The target is an ArsR/SmtB family transcription factor from Loigolactobacillus zhaoyuanensis, and the starting design is a helical minibinder of 90 residues. All structures and binding outcomes here are computed predictions rather than measurements.

Target sequence: MTVTQEKLLHALNNRVRLAILEALKSGKKNVTELTDLIDAKQSNISQHLACLRGCGLIQQTRQGKYYYYEIVNTDIIHFLDEMTVVINSLNWTNEQTKVTCQSHMP

Starting design: SEEIKREFLEMLLNAGDNVEETVENVKRDLLENPNLSRSERRRYKRYLYFFADNKEETYDILEEAYGKEVAERVLDILHEAFEELVLQEQ

The two are predicted to dock like this:
Amino acid sequence: MTVTQEKLLHALNNRVRLAILEALKSGKKNVTELTDLIDAKQSNISQHLACLRGCGLIQQTRQGKYYYYEIVNTDIIHFLDEMTVVINSLNWTNEQTKVTCQSHMP
Amino acid sequence: SEEIKREFLEMLLNAGDNVEETVENVKRDLLENPNLSRSERRRYKRYLYFFADNKEETYDILEEAYGKEVAERVLDILHEAFEELVLQEQ
Repeated sequence: MTVTQEKLLHALNNRVRLAILEALKSGKKNVTELTDLIDAKQSNISQHLACLRGCGLIQQTRQGKYYYYEIVNTDIIHFLDEMTVVINSLNWTNEQTKVTCQSHMP
Repeated sequence: SEEIKREFLEMLLNAGDNVEETVENVKRDLLENPNLSRSERRRYKRYLYFFADNKEETYDILEEAYGKEVAERVLDILHEAFEELVLQEQ
């Protein structure tokens, strides 16, 4: 758990990758469908899809000229939902939302 | 850019019967050839990024020129090349 925990968090730490995962919760989608839902270029979405697939969070199948992506299992969906639950419980102030912990801290 | 689009599509359409080999060689050179010049490496990267932004258009052009089966195989090579490039540059 501890060895892979940082890797999972790093894979999730991107606005576009989180948006892709959120869109895929309702079922598999191709890159054109994701582009319609997400404010990013198709190549940028494709880059993030490659990363998410390489990390093992999504899988792809080809149907004709389209590649479809889907989340590999429901545990990932539940984790994403639980992150929302935790965020809603935090009651962050405006000052707390501005704090960023730097990655170089020992 | 329009120049990269023209160069990329011309490479695909001028290859004829060799189109699969041509694209496979681009993939292999970009991902596995340490002696590839900086200018050729940049050009091949720009081809793959143009492809990634224009997958449907690229497929349609290939299908019209070579038929469905060849177009799908070339699409698979380009798709895999793009994904491997992205992961290498992580």

The binder meets the target through helices 3, 4 and 5. From helix 3, Y49, A52 and D53 face the target's K41, S43 and Q47. From helix 4, E56, Y59 and D60 meet the target's K65 and Y66. Helix 5 runs from the target's R62 and Y67, contacted by E72, L75 and D76, past Q60, contacted by H79, to the target helix bearing S46, Q47, A50 and R53, where F82, E83 and V86 lie.

## Step 1: H79->D and E83->I

Built from the starting design, this variant is predicted to be a much weaker binder. D79 keeps the hydrogen bond to the target's Q60 and forms a salt bridge with R53, but lacks the histidine's packing against Q60 and Y67. I83 rests on the target's A50 and R53 and cannot form the glutamate's salt bridge. Elsewhere, the binder's K55 gains contacts while Y49, A52 and L75 lose some, suggesting a shifted fit.

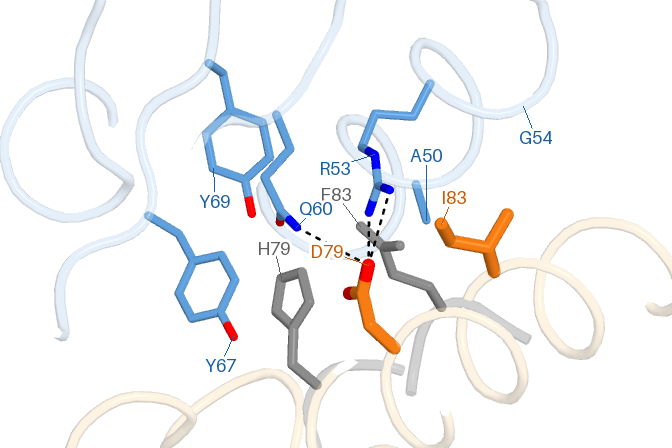
H79->D and E83->I, with old side chains gray, new ones orange, and target residues including R53, Q60 and Y67 blue. Here and below, any dashes link polar atoms that lie close in one sampled model; some don't hold up in repeat predictions, and the text doesn't count them.

## Step 2: D60->Q and V86->Y

With these mutations, the complex is predicted to form far less readily. The model cannot place the variant reliably, so its contacts are unknown. Glutamine removes the charge that paired D60 with the target's K65, and tyrosine may be too large for the space V86 occupies against the target's Q47 and A50.

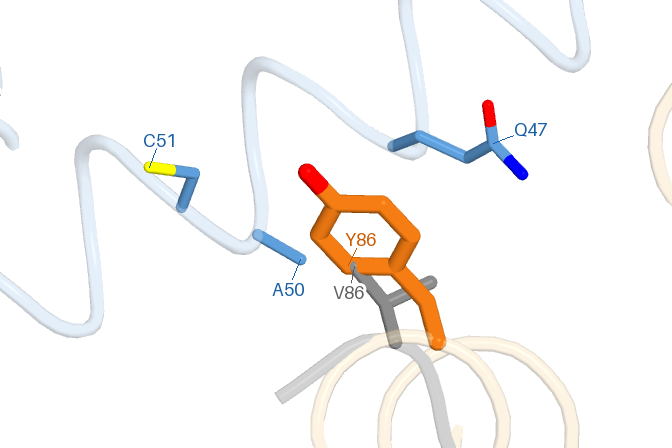
V86->Y beside the target's Q47, A50 and C51.

## Step 3: D60->E and V86->L

If the binder acquires this pair, the complex is expected to be much less stable. Again the placement is uncertain, although both mutations are conservative. The longer glutamate might misalign with the target's K65, or leucine might crowd the target helix at Q47 and A50.

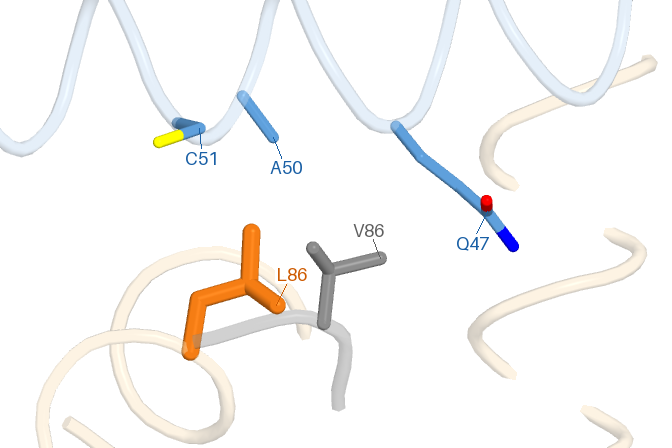
V86->L beside the target's Q47, A50 and C51.

## Step 4: F82->A and E83->R

Binding drops sharply, per the model, and no dependable arrangement emerges. Alanine removes the ring that lay across the target's S46 and Q47. Arginine puts a positive charge where E83 paired with the target's R53, which could turn attraction into repulsion. Either might account for the loss.

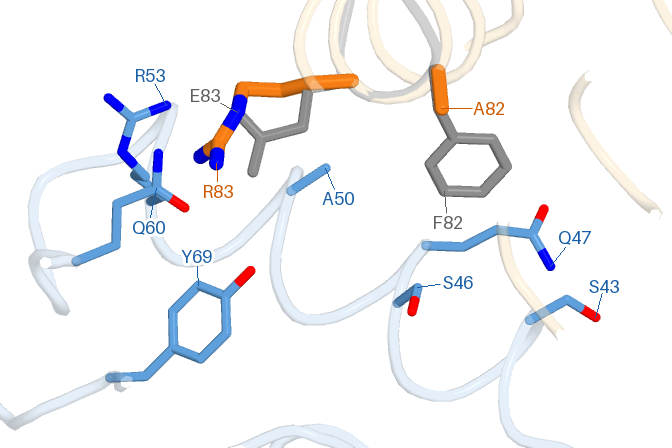
F82->A and E83->R, laid onto the earlier design's pose, near the target's S46, Q47, A50 and R53.

## Step 5: E24->Y and Q88->L

Versus the best design so far, this variant is probably about as good a binder. Neither position 24 in helix 2 nor position 88 in helix 5 holds a steady contact with the target, before or after, which fits the unchanged prediction.

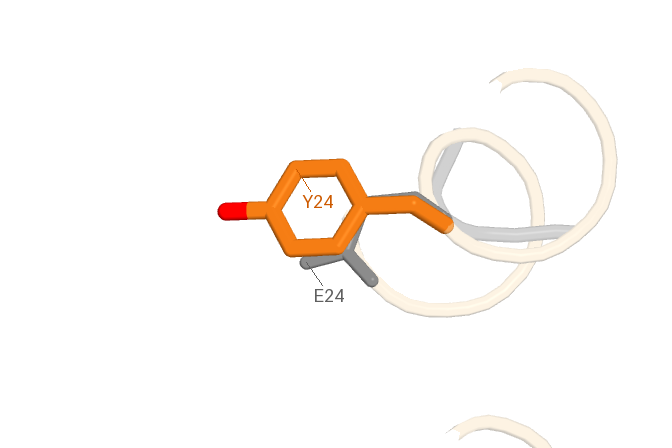
E24->Y, with no target residue close enough to be drawn.

## Step 6: K55->Y and D60->Y

This pair is predicted to bind about as well as the best design so far. In helix 4, K55 only grazed the target's Q42 and S46, whereas Y55 lies against V31 and Y66. Y60 trades the salt bridge with the target's K65 for a hydrogen bond and packing. The charge at binder position 60 thus appears dispensable here, casting suspicion on the larger residues at 86 in steps 2 and 3. The starting design remains the base.

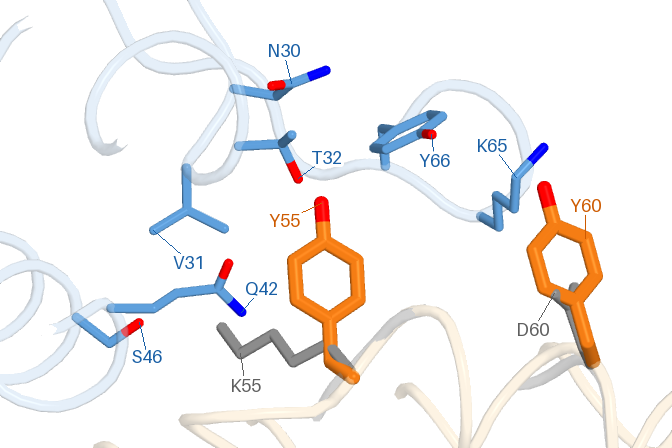
K55->Y and D60->Y near the target's V31, Q42, S46, K65 and Y66.

## Step 7: Y49->F and L75->V

Made from the starting design, this variant is predicted to be neither stronger nor weaker. F49 loses the hydroxyl that bonded to the target's Q47 but keeps its ring against that residue. V75 only skims the target's Y67, where leucine reached both K65 and Y67. These losses seem tolerable, and the pair is not kept.

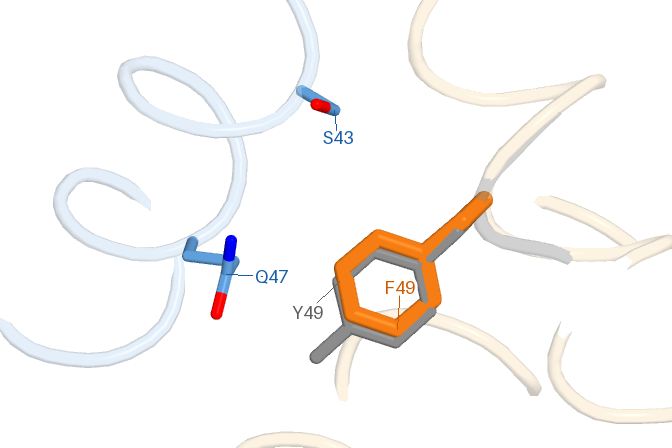
Y49->F beside the target's S43 and Q47.

## Step 8: Y49->F and K55->Q

Upon these mutations, the complex is predicted to form far more readily. F49 again rests on the target's Q47. Replacing a lysine that hardly reached the target, Q55 hydrogen-bonds to the target's S46 and makes a backbone hydrogen bond with Q42. The binder's E83 also settles against the target's R53, while H79 lets go of Q60.

Since Y49->F brought no gain in step 7, glutamine is the likelier cause, though it is never tested alone. A neutral amide plausibly suits this polar patch better than lysine on a target rich in positive charges. Both mutations are carried forward.

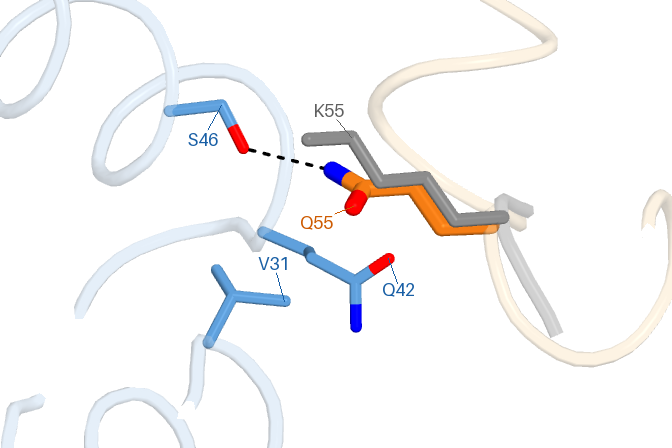
K55->Q near the target's V31, Q42 and S46.

## Step 9: F49->H and T58->V

Assuming the binder takes on these mutations, the modelled complex is less stable than with the new best design. H49 only brushes the target's S43 and Q47, and position 58 in helix 4 has no steady target contact either way. The smaller, more polar ring may cover Q47 less well than phenylalanine or tyrosine, though V58 could also affect the binder's fold.

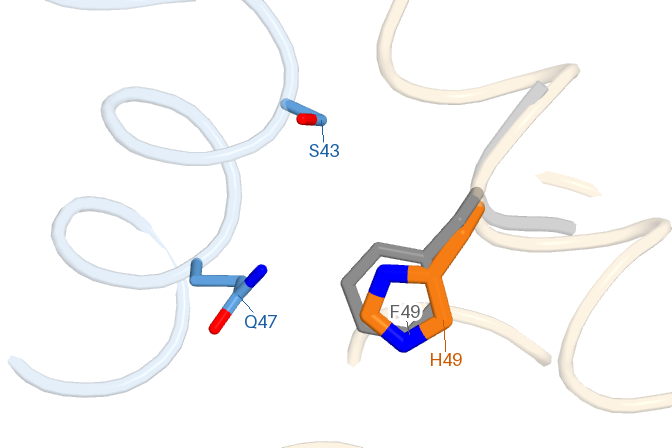
F49->H beside the target's S43 and Q47.

## Step 10: E83->Y and V86->G

Predicted binding drops. Y83 spreads over the target's A50, R53 and G54 but gives up the salt bridge, and the binder's E80 pairs with R53 instead. G86 has no side chain to meet the target's Q47 and A50, and glycine also tends to loosen helices. The added contacts apparently do not make up for these losses.

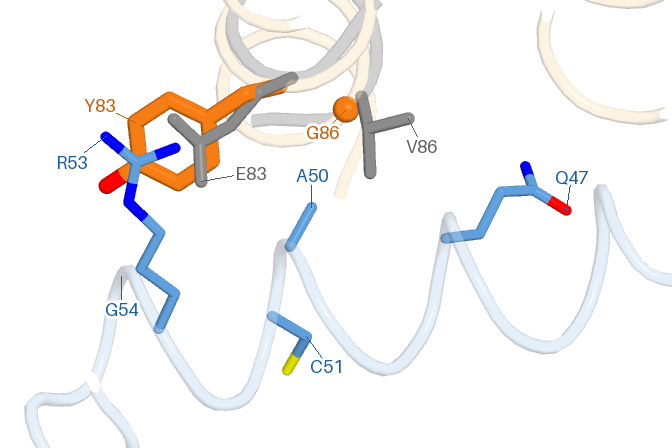
E83->Y and V86->G along the target's Q47, A50, R53 and G54.

## Step 11: E56->W and E83->V

Versus the best design so far, this variant is probably a much weaker binder. By now, E56 has a salt bridge with the target's K65 as well as its hydrogen bond to Y66. Tryptophan loses both, though it still leans on those residues and bonds to the target's T32. V83 retains the target's A50 but not R53. The binder's Q55 also loses its backbone bond with Q42.

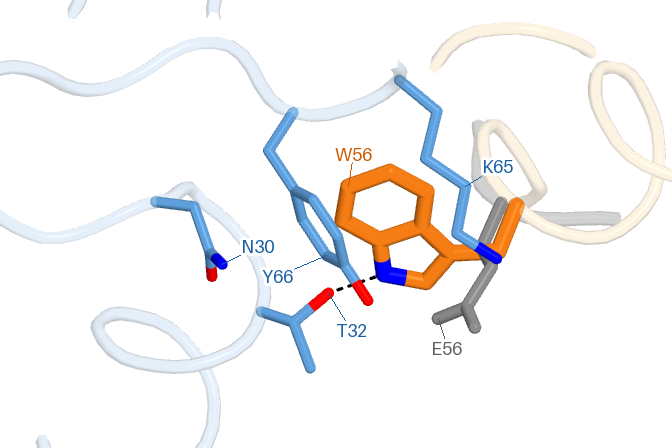
E56->W near the target's T32, K65 and Y66.

## Step 12: E56->Y and L87->V

The model has this pair binding far worse than the best design so far. Like tryptophan, Y56 reaches the target's T32 at the expense of the bonds to K65 and Y66, and the binder's Q55 again loses its bond with Q42. Position 87 makes only glancing contact before and after. The repeated pattern suggests that a bulky ring cannot replace the glutamate at 56.

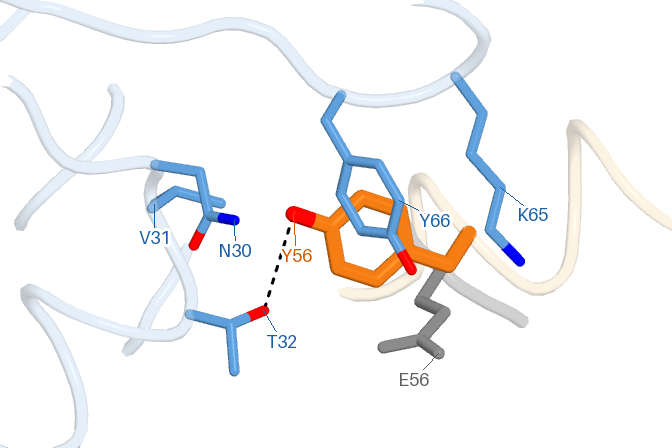
E56->Y near the target's T32, K65 and Y66.

## Step 13: E72->N and F82->R

Derived from the best design so far, this variant is predicted to be a far weaker binder. Its position on the target is unresolved. Asparagine lacks the charge that paired E72 with the target's R62, and arginine replaces the hydrophobic ring over the target's S46 and Q47. Step 4 also removed F82 and left the placement uncertain, hinting that this ring anchors helix 5.

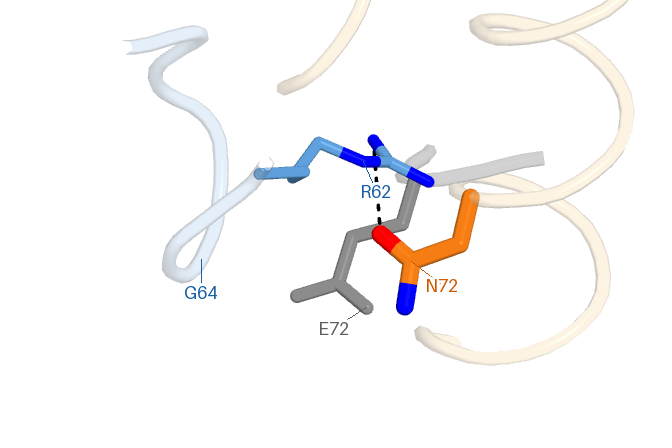
E72->N near the target's R62 and G64.

## Step 14: H79->Y and V86->T

With these mutations, the complex is expected to form about as readily. Y79 lies against the target's Y67 just as histidine did. T86, close to valine in size and branching, preserves the contacts with the target's Q47 and A50, so shape may matter more than polarity here. Neither mutation is kept.

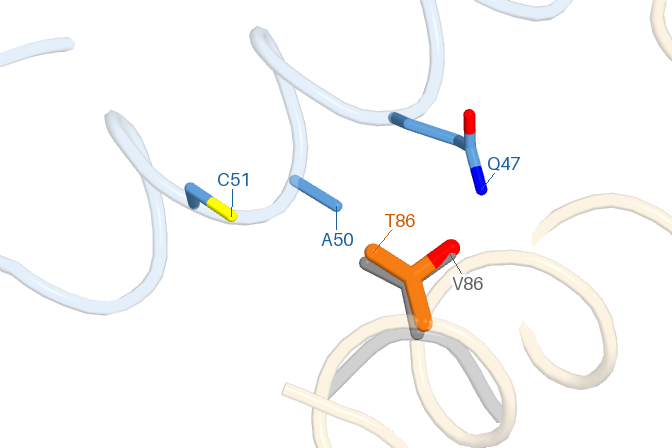
V86->T beside the target's Q47, A50 and C51.

## Step 15: F50->A and D76->V

If the binder acquires this pair, the predicted complex is more stable. Binder position 50, in helix 3, has no steady target contact either way. V76 still lies against the target's R62 but gives up the salt bridge to it and the hydrogen bond to Y67, while the binder's H79 gains a hydrogen bond to the target's Y69.

The contacts do not clearly explain the gain. Valine may suit the nonpolar stretch of R62 while the binder's E72 still pairs with its charge, or alanine may alter the binder's own packing. Both mutations are carried forward.

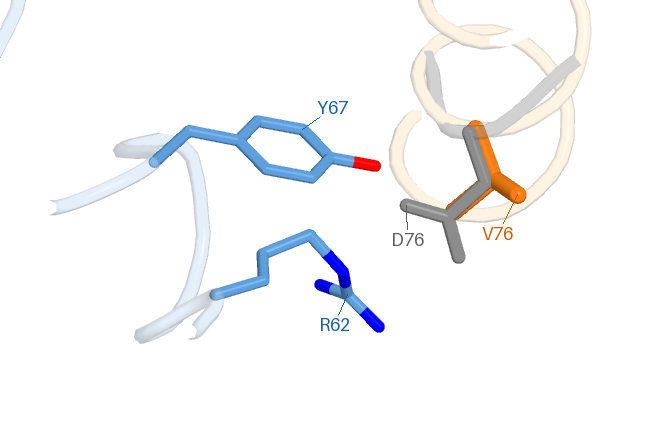
D76->V beside the target's R62 and Y67.

## Step 16: Y59->H and V86->A

Binding falls, per the model, relative to the newly updated design. H59 keeps the tyrosine's contact with the target's K65. A86 still meets the target's Q47 but no longer reaches A50, and the binder's H79 loses its bond to Y69. Together with step 10, this suggests that residues smaller than valine underfill the site.

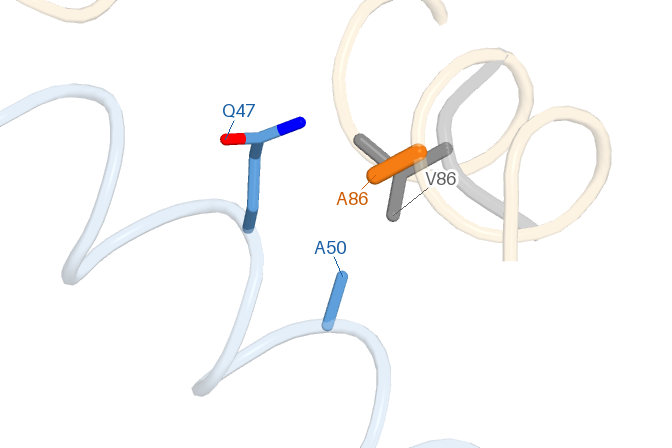
V86->A beside the target's Q47 and A50.

## Step 17: E83->Q and Q90->Y

Versus the best design so far, this variant is probably an equally good binder. Q83 stays against the target's A50 and replaces the salt bridge with hydrogen bonds to R53 and Q60. The binder's terminal residue 90 only grazes the target in either form. A polar partner for R53 therefore seems sufficient at 83, even without a charge. The pair is not kept.

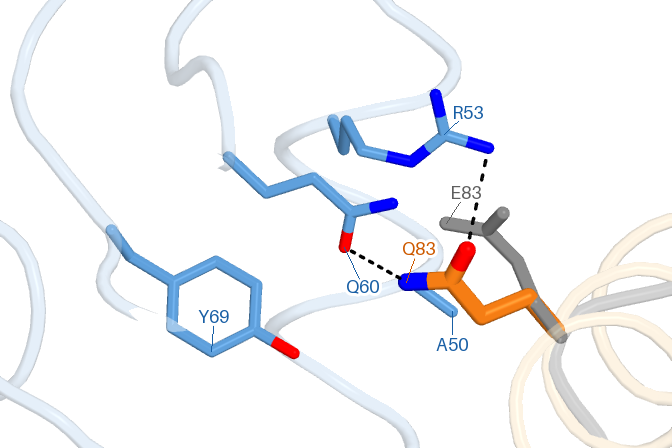
E83->Q near the target's A50, R53, Q60 and Y69.

## The final design

The best design overall comes from step 15 and carries Y49->F, F50->A, K55->Q and D76->V. It is predicted to bind far better than the starting design, with a confidently modelled interface.

Final sequence: SEEIKREFLEMLLNAGDNVEETVENVKRDLLENPNLSRSERRRYKRYLFAFADNQEETYDILEEAYGKEVAERVLVILHEAFEELVLQEQ

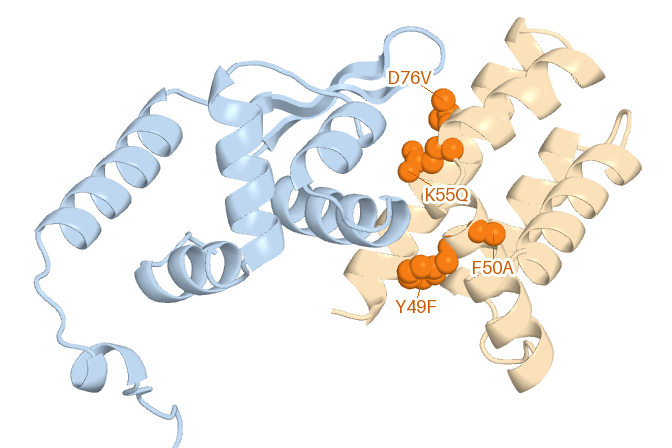
The whole final complex, with the target pale blue, the binder pale orange, and side chains that differ from the start as orange spheres.

## What this target wants

Because the mutations come in pairs, preferences at single positions are inferences. Along the target helix from Q42 to R53, the predictions favor phenylalanine or tyrosine at binder position 49, glutamine at 55, phenylalanine at 82, glutamate or glutamine at 83, and valine or threonine at 86. The binder's A52 and D53 contact the target's S43 and K41 between them, but are never varied.

Across the target's strands and the K65 loop, the predictions favor glutamate at binder position 56 and a histidine or tyrosine ring at 79. The binder's E72 supplies the charge opposite the target's R62, with valine beside it at 76, a mutation that arrives together with alanine at 50. Positions 60 and 75 appear to allow some variation.

The predictions argue against large aromatics at 56, histidine at 49, aspartate at 79, removal of the ring at 82, hydrophobic or positive residues at 83, and anything larger or smaller than valine or threonine at 86.